# Side-chain choices in a minibinder against a DUF433 domain-containing protein

Target, a DUF433 domain-containing protein from Bacteroidota: MTLSKKSIELPLRQDEHGVIRIGDSRVSLDLIIQSWQNGFSAEEIASQFTAISLADVYASICFYLQNQEQVDAYLAENEKLAKALRKEIESTFPSSALRKKLLQNRPQ

Starting 74-residue minibinder: MTLYAFISKSIQSADNPEEVFDAFVYFFYYVEKSSDREAIEDLLDDILEAFEEYAEEDDEIKKLAELAIEMVEN

This is the structural model for those sequences.
């Protein structure tokens, strides 16, 4: 028996909002790679995100390792934008103010 | 990175009550800024499913979940 030469299809798709998702799930590539960079194994990551398979996790890590410069830049830009968004949202909807309102009797 | 993507990631990454609370705050901001009903409903489903156990065990999170439903339905 001769093994056929097949490419592994990447389980990556970009949704209409620009999020790179894993397979049919709503798990983002960013979460997988950030977890792996923080020292979690592929098996630990798959246990954390039960909507994706271990094969999907390994394929995502493989994609990252083959495209590190591009993915690192993508993640860094996303983190910069996330930091700016957190600041904007906190200034508009301070979590401390909302928490205080929820603990008080409604309505006021 | 879009506001939608930021919130979606925040929901999926939250693993303590403070981060859960913050994810709801980000969702409330989105509901006020967006007219994309499909995106709002997708995020509502995500946040309610992701934090069901937190809402069952934490009265503050339960109130946030109830408010989220009210904001989308009204």
């Amino acid at each position: 028996m001769t093994l056929s030469k097949k490419s592994i299809e990447l389980p990556l798709r970009q949704d209409e909002h620009g999020v790179i998702r894993i397979g049919d799930s709503r798990v983002s590539l960013d979460l997988i790679i950030q977890s792996w960079q923080n020292g979690f194994s592929a098996e630990e990551i798959a246990s954390q995100f039960t909507a994706i398979s271990l094969a999907d996790v390994y394929a995502s890590i493989c994609f990252y390792l083959q495209n590190q410069e591009q993915v690192d830049a993508y993640l860094a830009e996303n983190e910069k934008l996330a930091k700016a968004l957190r600041k904007e949202i906190e200034s508009t909807f301070p979590s401390s103010a909302l928490r205080k309102k929820l603990l008080q009797n409604r309505p006021q | 990175m879009t506001l939608y993507a930021f919130i979606s990631k925040s929901i999926q990454s939250a693993d303590n009550p403070e981060e859960v609370f913050d994810a709801f705050v980000y969702f409330f901001y989105y509901v006020e800024k967006s007219s994309d009903r499909e995106a709002i409903e997708d995020l509502l489903d995500d946040i309610l499913e992701a934090f069901e156990e937190y809402a069952e065990e934490d009265d503050e999170i339960k109130k946030l979940a109830e408010l989220a439903i009210e904001m989308v339905e009204n």

The site on the target combined a helical stretch, rich in nonpolar residues such as Leu85, Ile89, Phe93 and Leu98, with a more polar patch around Glu16, His17, Arg21 and Arg26. All structures and binding outcomes here were computed, and none was measured. Substitutions refer to the binder, and target residues are identified as such.

## 1. Positions 6, 9 and 12

The first mutant combined p.Phe6Ile, p.Lys9Glu and p.Gln12Arg. Phe6 had rested against target Ala82, Leu85, Arg86 and Ile89, Lys9 had grazed target Asp30, and Gln12 had hydrogen-bonded to the target backbone at Arg26 and Ser28.

It ranked far lower than the start. No reliable binding mode emerged, so repulsion of Glu9 by target Asp30, or of Arg12 by target Arg26, remained conjecture.

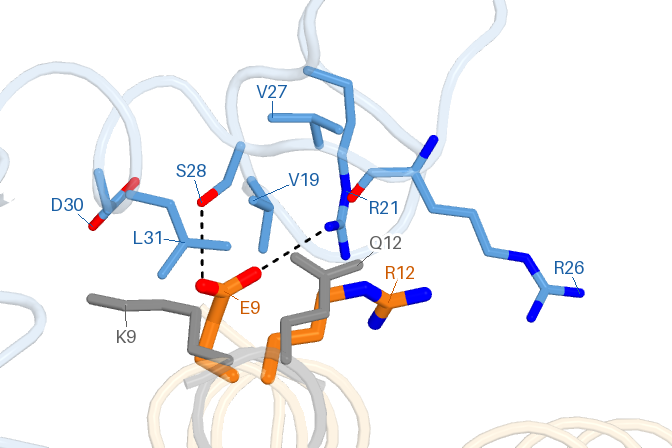
Substitutions p.Gln12Arg and p.Lys9Glu, with old side chains in gray, new ones in orange, and target residues including Arg26, Ser28 and Asp30 in blue. Dashes in these pictures mark polar contacts in a single prediction; the description keeps to bonds found in a majority of the models.

## 2. Positions 3, 5 and 28

Next came p.Leu3Phe, p.Ala5Glu and p.Phe28Lys. Leu3 had contacted target Leu85, Ala5 had brushed target Val19, and Phe28 had leaned on target Phe93 and Leu98.

The set was predicted to be strongly deleterious. The binder could not be placed with confidence, possibly because charges had entered nonpolar surroundings.

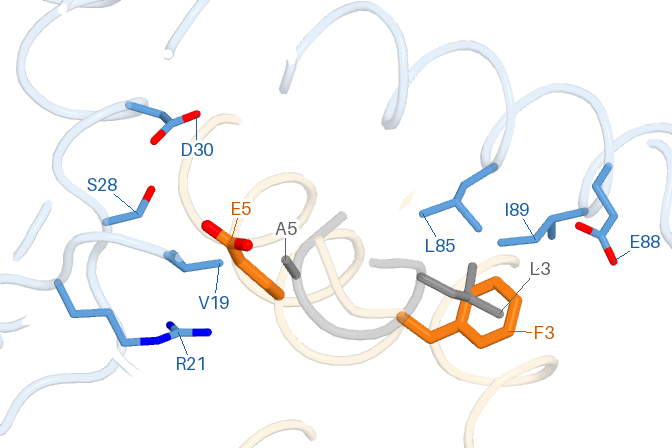
Substitutions p.Ala5Glu and p.Leu3Phe with target Val19, Arg21 and Leu85.

## 3. Positions 6, 36 and 42

This mutant carried p.Phe6Ile, p.Asp36Asn and p.Asp42Tyr. Phe6 had spanned target Ala82 to Ile89, while the aspartates had only skimmed target His17 and Arg26, respectively.

It ranked lower than the start. Tyr42 met target Arg26, but Ile6 touched target Leu81 instead of Arg86 and Ile89, suggesting that a β-branched side chain fitted poorly there.

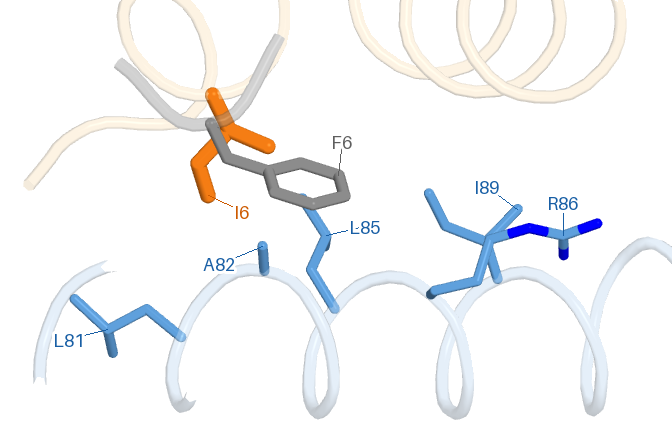
Substitution p.Phe6Ile with target Leu81, Leu85, Arg86 and Ile89.

## 4. Positions 9, 25 and 38

The substitutions were p.Lys9Asn, p.Val25His and p.Glu38Lys. Lys9 had made only glancing contacts, Val25 had touched target Phe93, and Glu38 had sat near the like-charged target Glu16.

This mutant ranked higher and became the current lead. His25 nestled among target Ile89, Phe93, Ser95 and Leu98 and hydrogen-bonded to the Phe93 backbone, while Asn9 and Lys38 found no firm partners. The fuller fit and relief of repulsion may both have helped.

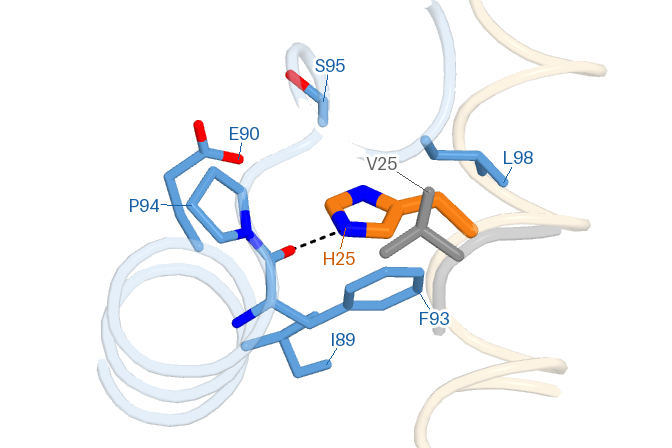
Substitution p.Val25His with target Ile89, Phe93, Ser95 and Leu98.

## 5. Positions 21, 25 and 49

Here p.Phe21Leu accompanied p.His25Tyr and p.Glu49Asp. Phe21 had covered target Ser95, Leu98 and Arg99, His25 had bonded to the target Phe93 backbone, and Glu49 had lacked a steady partner.

The combination was predicted to be deleterious. Tyr25 bonded to the target Ile89 backbone instead, and Leu21 made no lasting contact, so lost aromatic packing was one plausible cause.

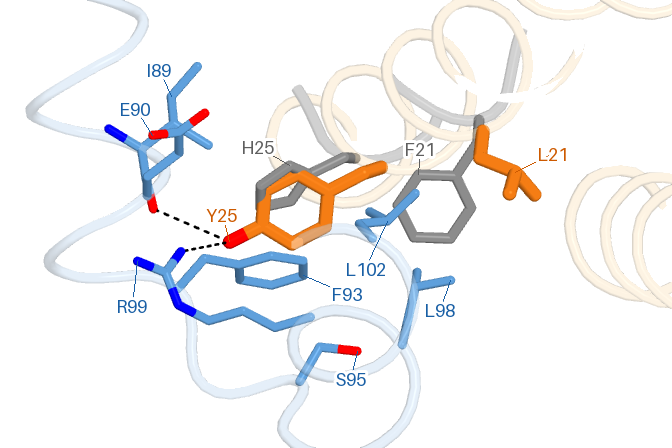
Substitutions p.His25Tyr and p.Phe21Leu with target Ile89, Phe93, Leu98 and Arg99.

## 6. Positions 4, 26 and 33

In p.Tyr4Trp, p.Tyr26Phe and p.Lys33Arg, each residue kept its chemical class. Tyr4 had contacted target His17, Tyr26 had lain against target Arg86 and Ile89, and Lys33 had grazed target Glu88.

The predicted effect was neutral, and the current lead stayed. Both new rings kept the same partners, which suggested that the Tyr26 hydroxyl mattered little.

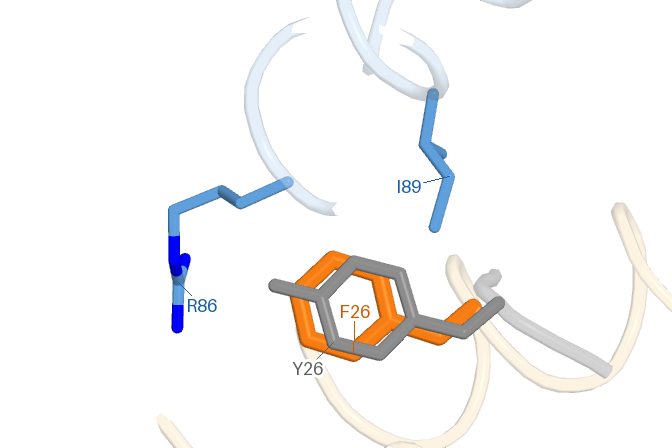
Substitution p.Tyr26Phe with target Arg86 and Ile89.

## 7. Positions 6, 21 and 63

This mutant introduced p.Phe6Trp, p.Phe21Tyr and p.Lys63Met. The phenylalanines had packed around target Leu85 and Leu98, respectively, and Lys63 had been near the positive target Arg106.

It ranked below the current lead. Trp6 kept its partners, Tyr21 hydrogen-bonded to the target backbone at Ser95 and Arg99, and Met63 reached target Leu102 and Arg106. Tyr26 lost target Arg86, so the bulkier rings may have disturbed neighboring packing.

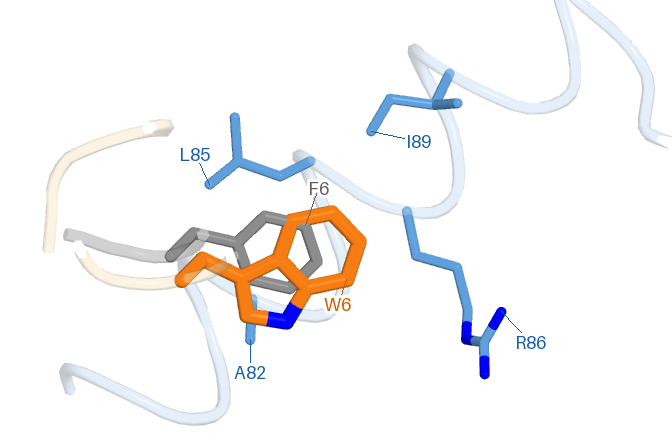
Substitution p.Phe6Trp with target Ala82, Leu85, Arg86 and Ile89.

## 8. Positions 28 and 60

The pair p.Phe28Tyr and p.Glu60Pro followed. Phe28 had touched target Leu98, while Glu60 had formed a salt bridge with target Arg99 and contacted target Leu102.

Together they were predicted to be deleterious. Tyr28 gained a hydrogen bond to target Lys101, but Pro60 gave up the glutamate's contacts and may have distorted the binder's fourth helix.

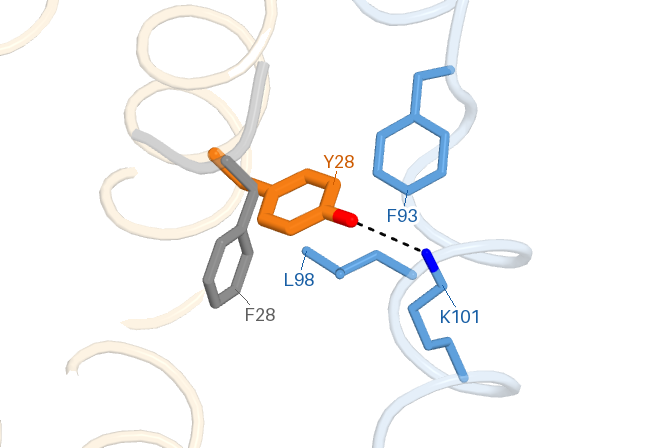
Substitution p.Phe28Tyr with target Phe93, Leu98 and Lys101.

## 9. Positions 12 and 60

This mutant paired p.Gln12Glu with p.Glu60Phe. Gln12 had rested on target Arg26, and Glu60 had engaged target Arg99 and Leu102.

It ranked about level with the current lead and was not kept. Glu12 only brushed the target, while Phe60 lay against target Arg99 and Leu102. Nonpolar packing may have compensated for the missing salt bridge.

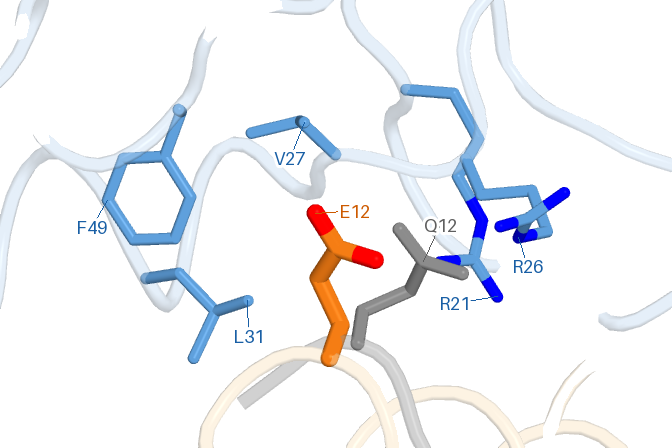
Substitution p.Gln12Glu with target Arg26, Val27, Leu31 and Phe49.

## 10. Positions 2, 12 and 29

The substitutions were p.Thr2Leu, p.Gln12Ile and p.Tyr29Arg. Thr2 had skimmed target His17 and Leu85, and Gln12 had contacted target Arg26. Tyr29 had hydrogen-bonded to target Glu88 and lain against target Ile89 and Thr92.

The mutant ranked far lower. Arg29 formed a salt bridge with target Glu88 and Leu2 found target Asn78 and Leu81, but the binder shifted and Met1 lost those same residues. The new contacts perhaps came at the expense of overall fit.

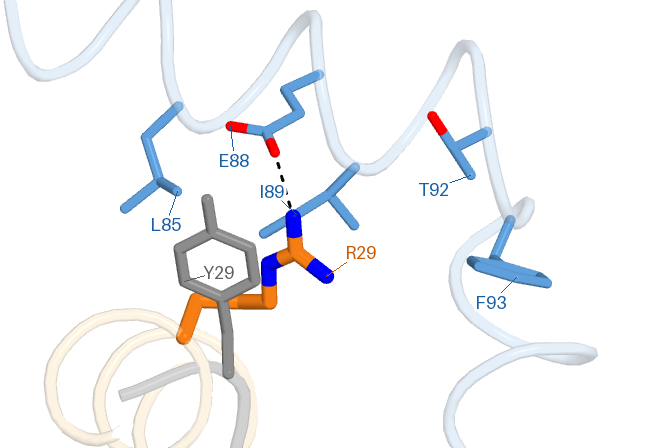
Substitution p.Tyr29Arg with target Leu85, Glu88, Ile89 and Thr92.

## 11. Positions 13 and 15

Next were p.Ser13Ala and p.Asp15Arg. Ser13 had touched target Leu31, and Asp15, in a loop, had no steady partner.

Predicted to be beneficial, the pair entered the current lead. Ala13 kept its contact, while Arg15 reached target Gln48 and Phe49 and hydrogen-bonded to the Gln48 backbone. Arginine's reach and alanine's preference for helices could each have contributed.

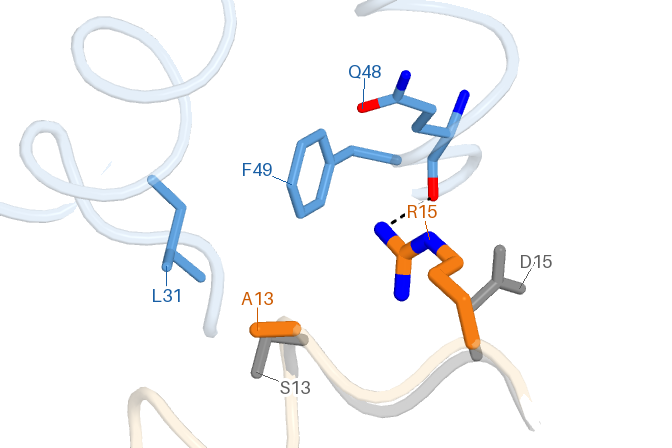
Substitutions p.Asp15Arg and p.Ser13Ala with target Leu31, Gln48 and Phe49.

## 12. Positions 6, 39 and 70

Here p.Phe6Trp came with p.Ala39His and p.Glu70Leu. Of the old residues, only Phe6 had steadily engaged the target, at Ala82, Leu85, Arg86 and Ile89.

The mutant ranked lower. Trp6 retained those partners, but Met1 lost target Leu81 and Asn9 its bond to target Ser28. As in mutant 7, tryptophan's bulk was a suspect, though never tested alone.

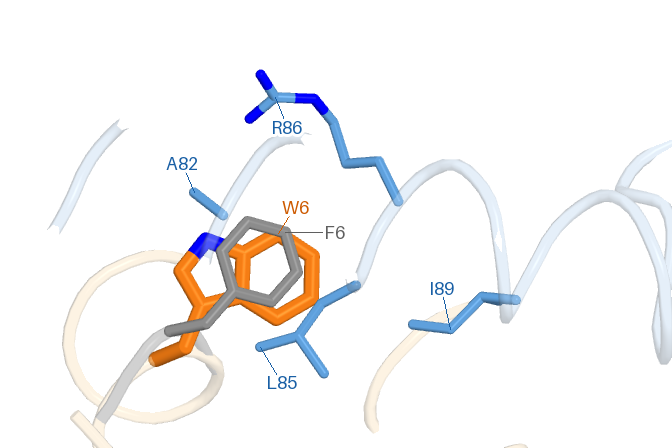
Substitution p.Phe6Trp beside target Ala82, Leu85, Arg86 and Ile89.

## 13. Positions 28, 45 and 46

This mutant combined p.Phe28Leu, p.Asp45Trp and p.Asp46Glu. Phe28 had contacted target Leu98, Asp45 had grazed target Arg26, and Asp46 had formed a salt bridge with that arginine.

It ranked higher and took over as the current lead. Leu28 kept its partner, and Trp45 had no steady one. Glu46 bridged to target Arg21 while still lying against target Arg26, and Tyr4 gained a hydrogen bond to target His17. Glutamate's extra methylene plausibly supplied useful reach.

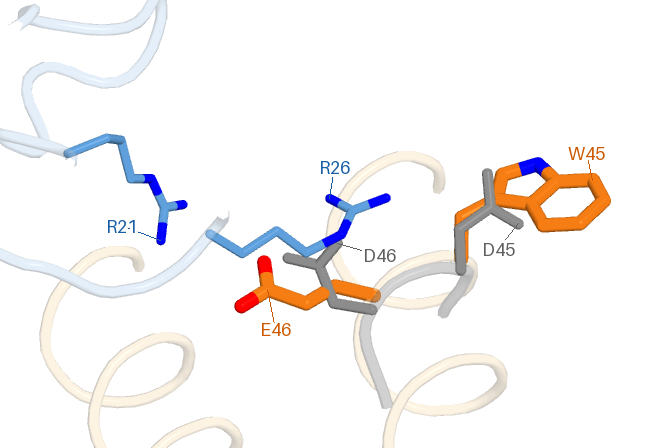
Substitutions p.Asp46Glu and p.Asp45Trp with target Arg21 and Arg26.

## 14. Positions 42 and 46

The acids traded lengths in p.Asp42Glu and p.Glu46Asp. Asp42 had hydrogen-bonded to target His17 near target Glu16, and Glu46 had paired with target Arg21.

The exchange was predicted to be deleterious. Glu42 lost the hydrogen bond but stayed near the like charge, and Asp46 bridged to target Arg26 instead. With charge unchanged, side-chain length appeared to matter.

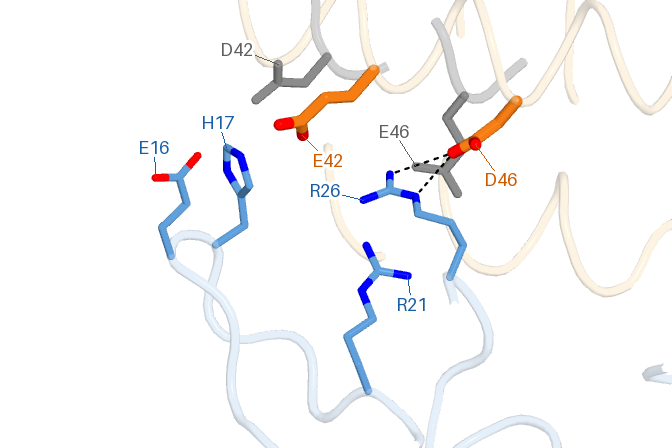
Substitutions p.Asp42Glu and p.Glu46Asp with target Glu16, His17, Arg21 and Arg26.

## 15. Positions 21, 42 and 46

Then came p.Phe21Met, p.Asp42Ser and p.Glu46Ser. Phe21 had covered target Ser95, Leu98 and Arg99, while the acids had engaged target His17 and Arg21, respectively.

This set ranked far below the current lead. Met21 kept only target Arg99, Ser42 lost contact, and Ser46 hydrogen-bonded to target Arg26. Thinning both ends of the interface probably explained the size of the drop.

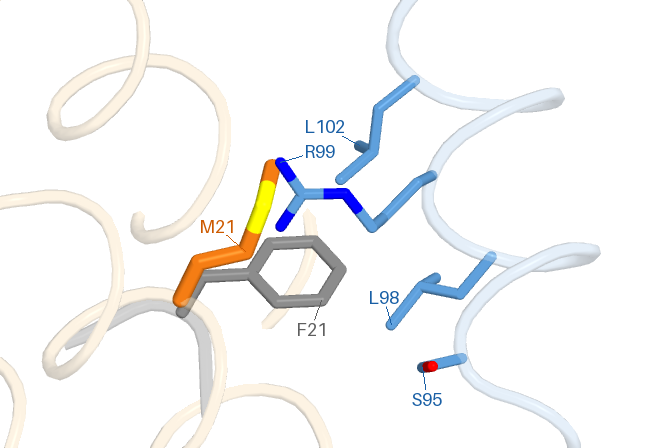
Substitution p.Phe21Met with target Ser95, Leu98 and Arg99.

## 16. Positions 59 and 63

The binder's fourth helix received p.Asp59Glu and p.Lys63Leu. Asp59 had lacked a steady partner, and Lys63 had brushed target Leu102.

The pair was predicted to be neutral and was not retained. Glu59 grazed target Pro107 and Leu63 met target Arg106, suggesting that contacts near the target's C-terminus added little.

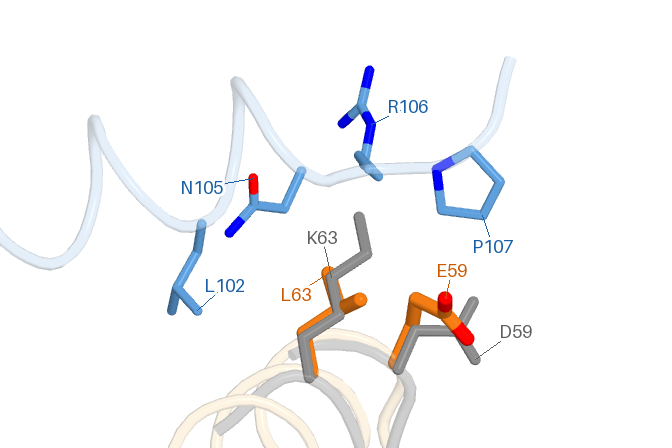
Substitutions p.Lys63Leu and p.Asp59Glu with target Leu102, Arg106 and Pro107.

## 17. Positions 46 and 67

This mutant joined p.Glu46Asp to p.Leu67Tyr. Glu46 had bridged to target Arg21, and Leu67 had rested on target Lys101.

It ranked lower. Tyr67 reached target Leu102 and Pro107, but Asp46 again switched its bridge to target Arg26, and Tyr4 and Asp42 lost their bonds to target His17. The resemblance to mutant 14 pointed toward the shorter acid without isolating it.

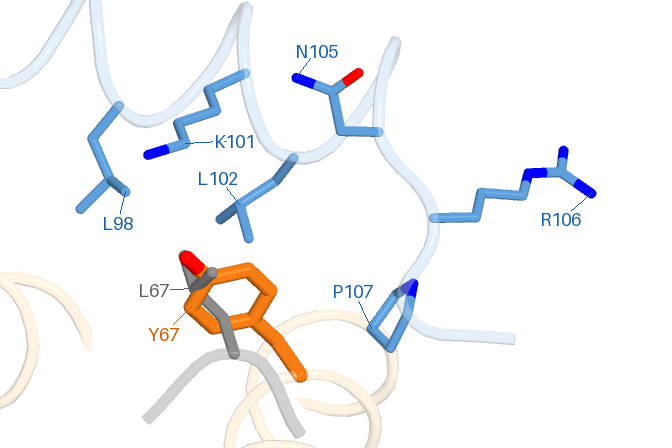
Substitution p.Leu67Tyr with target Lys101, Leu102 and Pro107.

## 18. Positions 6 and 73

The substitutions were p.Phe6Leu and p.Glu73Asn. Phe6 had contacted target Ala82, Leu85 and Arg86, whereas Glu73 had no steady partner.

The ranking was essentially unchanged, so the current lead stood. Leu6 held target Leu85 and Arg86, suggesting that a ring was not essential. Glu46 lost its bridge to target Arg21 at no evident cost, which the contacts did not explain.

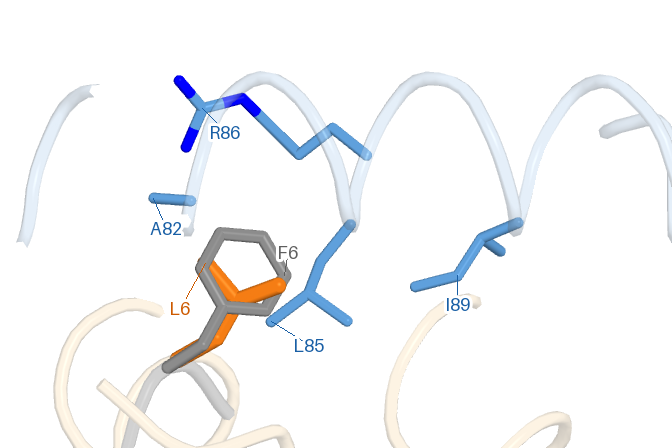
Substitution p.Phe6Leu with target Ala82, Leu85 and Arg86.

## The resulting design and what the predictions favored

Mutant 13, which also carried the substitutions of mutants 4 and 11, was the best overall and ranked far higher than the start.

Its sequence: MTLYAFISNSIQAARNPEEVFDAFHYFLYYVEKSSDRKAIEDLLWEILEAFEEYAEEDDEIKKLAELAIEMVEN

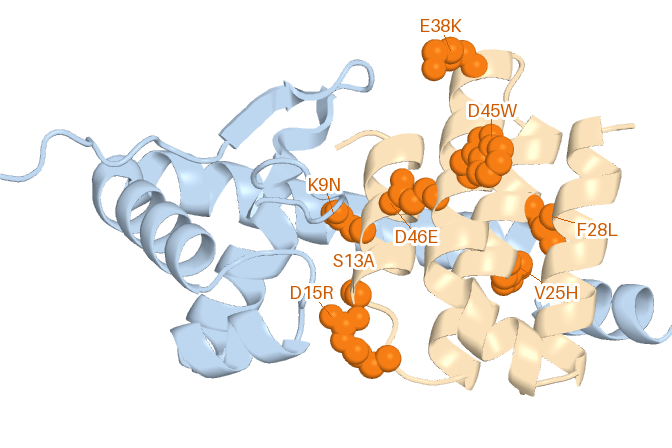
The final complex, with the target in pale blue, the binder in pale orange and side chains that differ from the start as orange spheres.

Along the target's helical stretch, the predictions favored closely sized side chains: phenylalanine or leucine at binder position 6, phenylalanine at 21, histidine at 25 for packing plus a backbone hydrogen bond, an aromatic ring at 26, a nonpolar residue at 28 and tyrosine at 29. At the polar patch, they favored Glu46 reaching target Arg21 and Arg26, Tyr4 and Asp42 bonding to target His17, and lysine over glutamate at 38 near target Glu16. Arg15 extended the interface to the target Gln48 backbone.

Because substitutions always came in groups, these preferences were inferences. On the same terms, the predictions disfavored isoleucine or tryptophan at binder position 6, replacing Phe21, positive charges at 28 or 29, shorter side chains at 46, and proline at 60.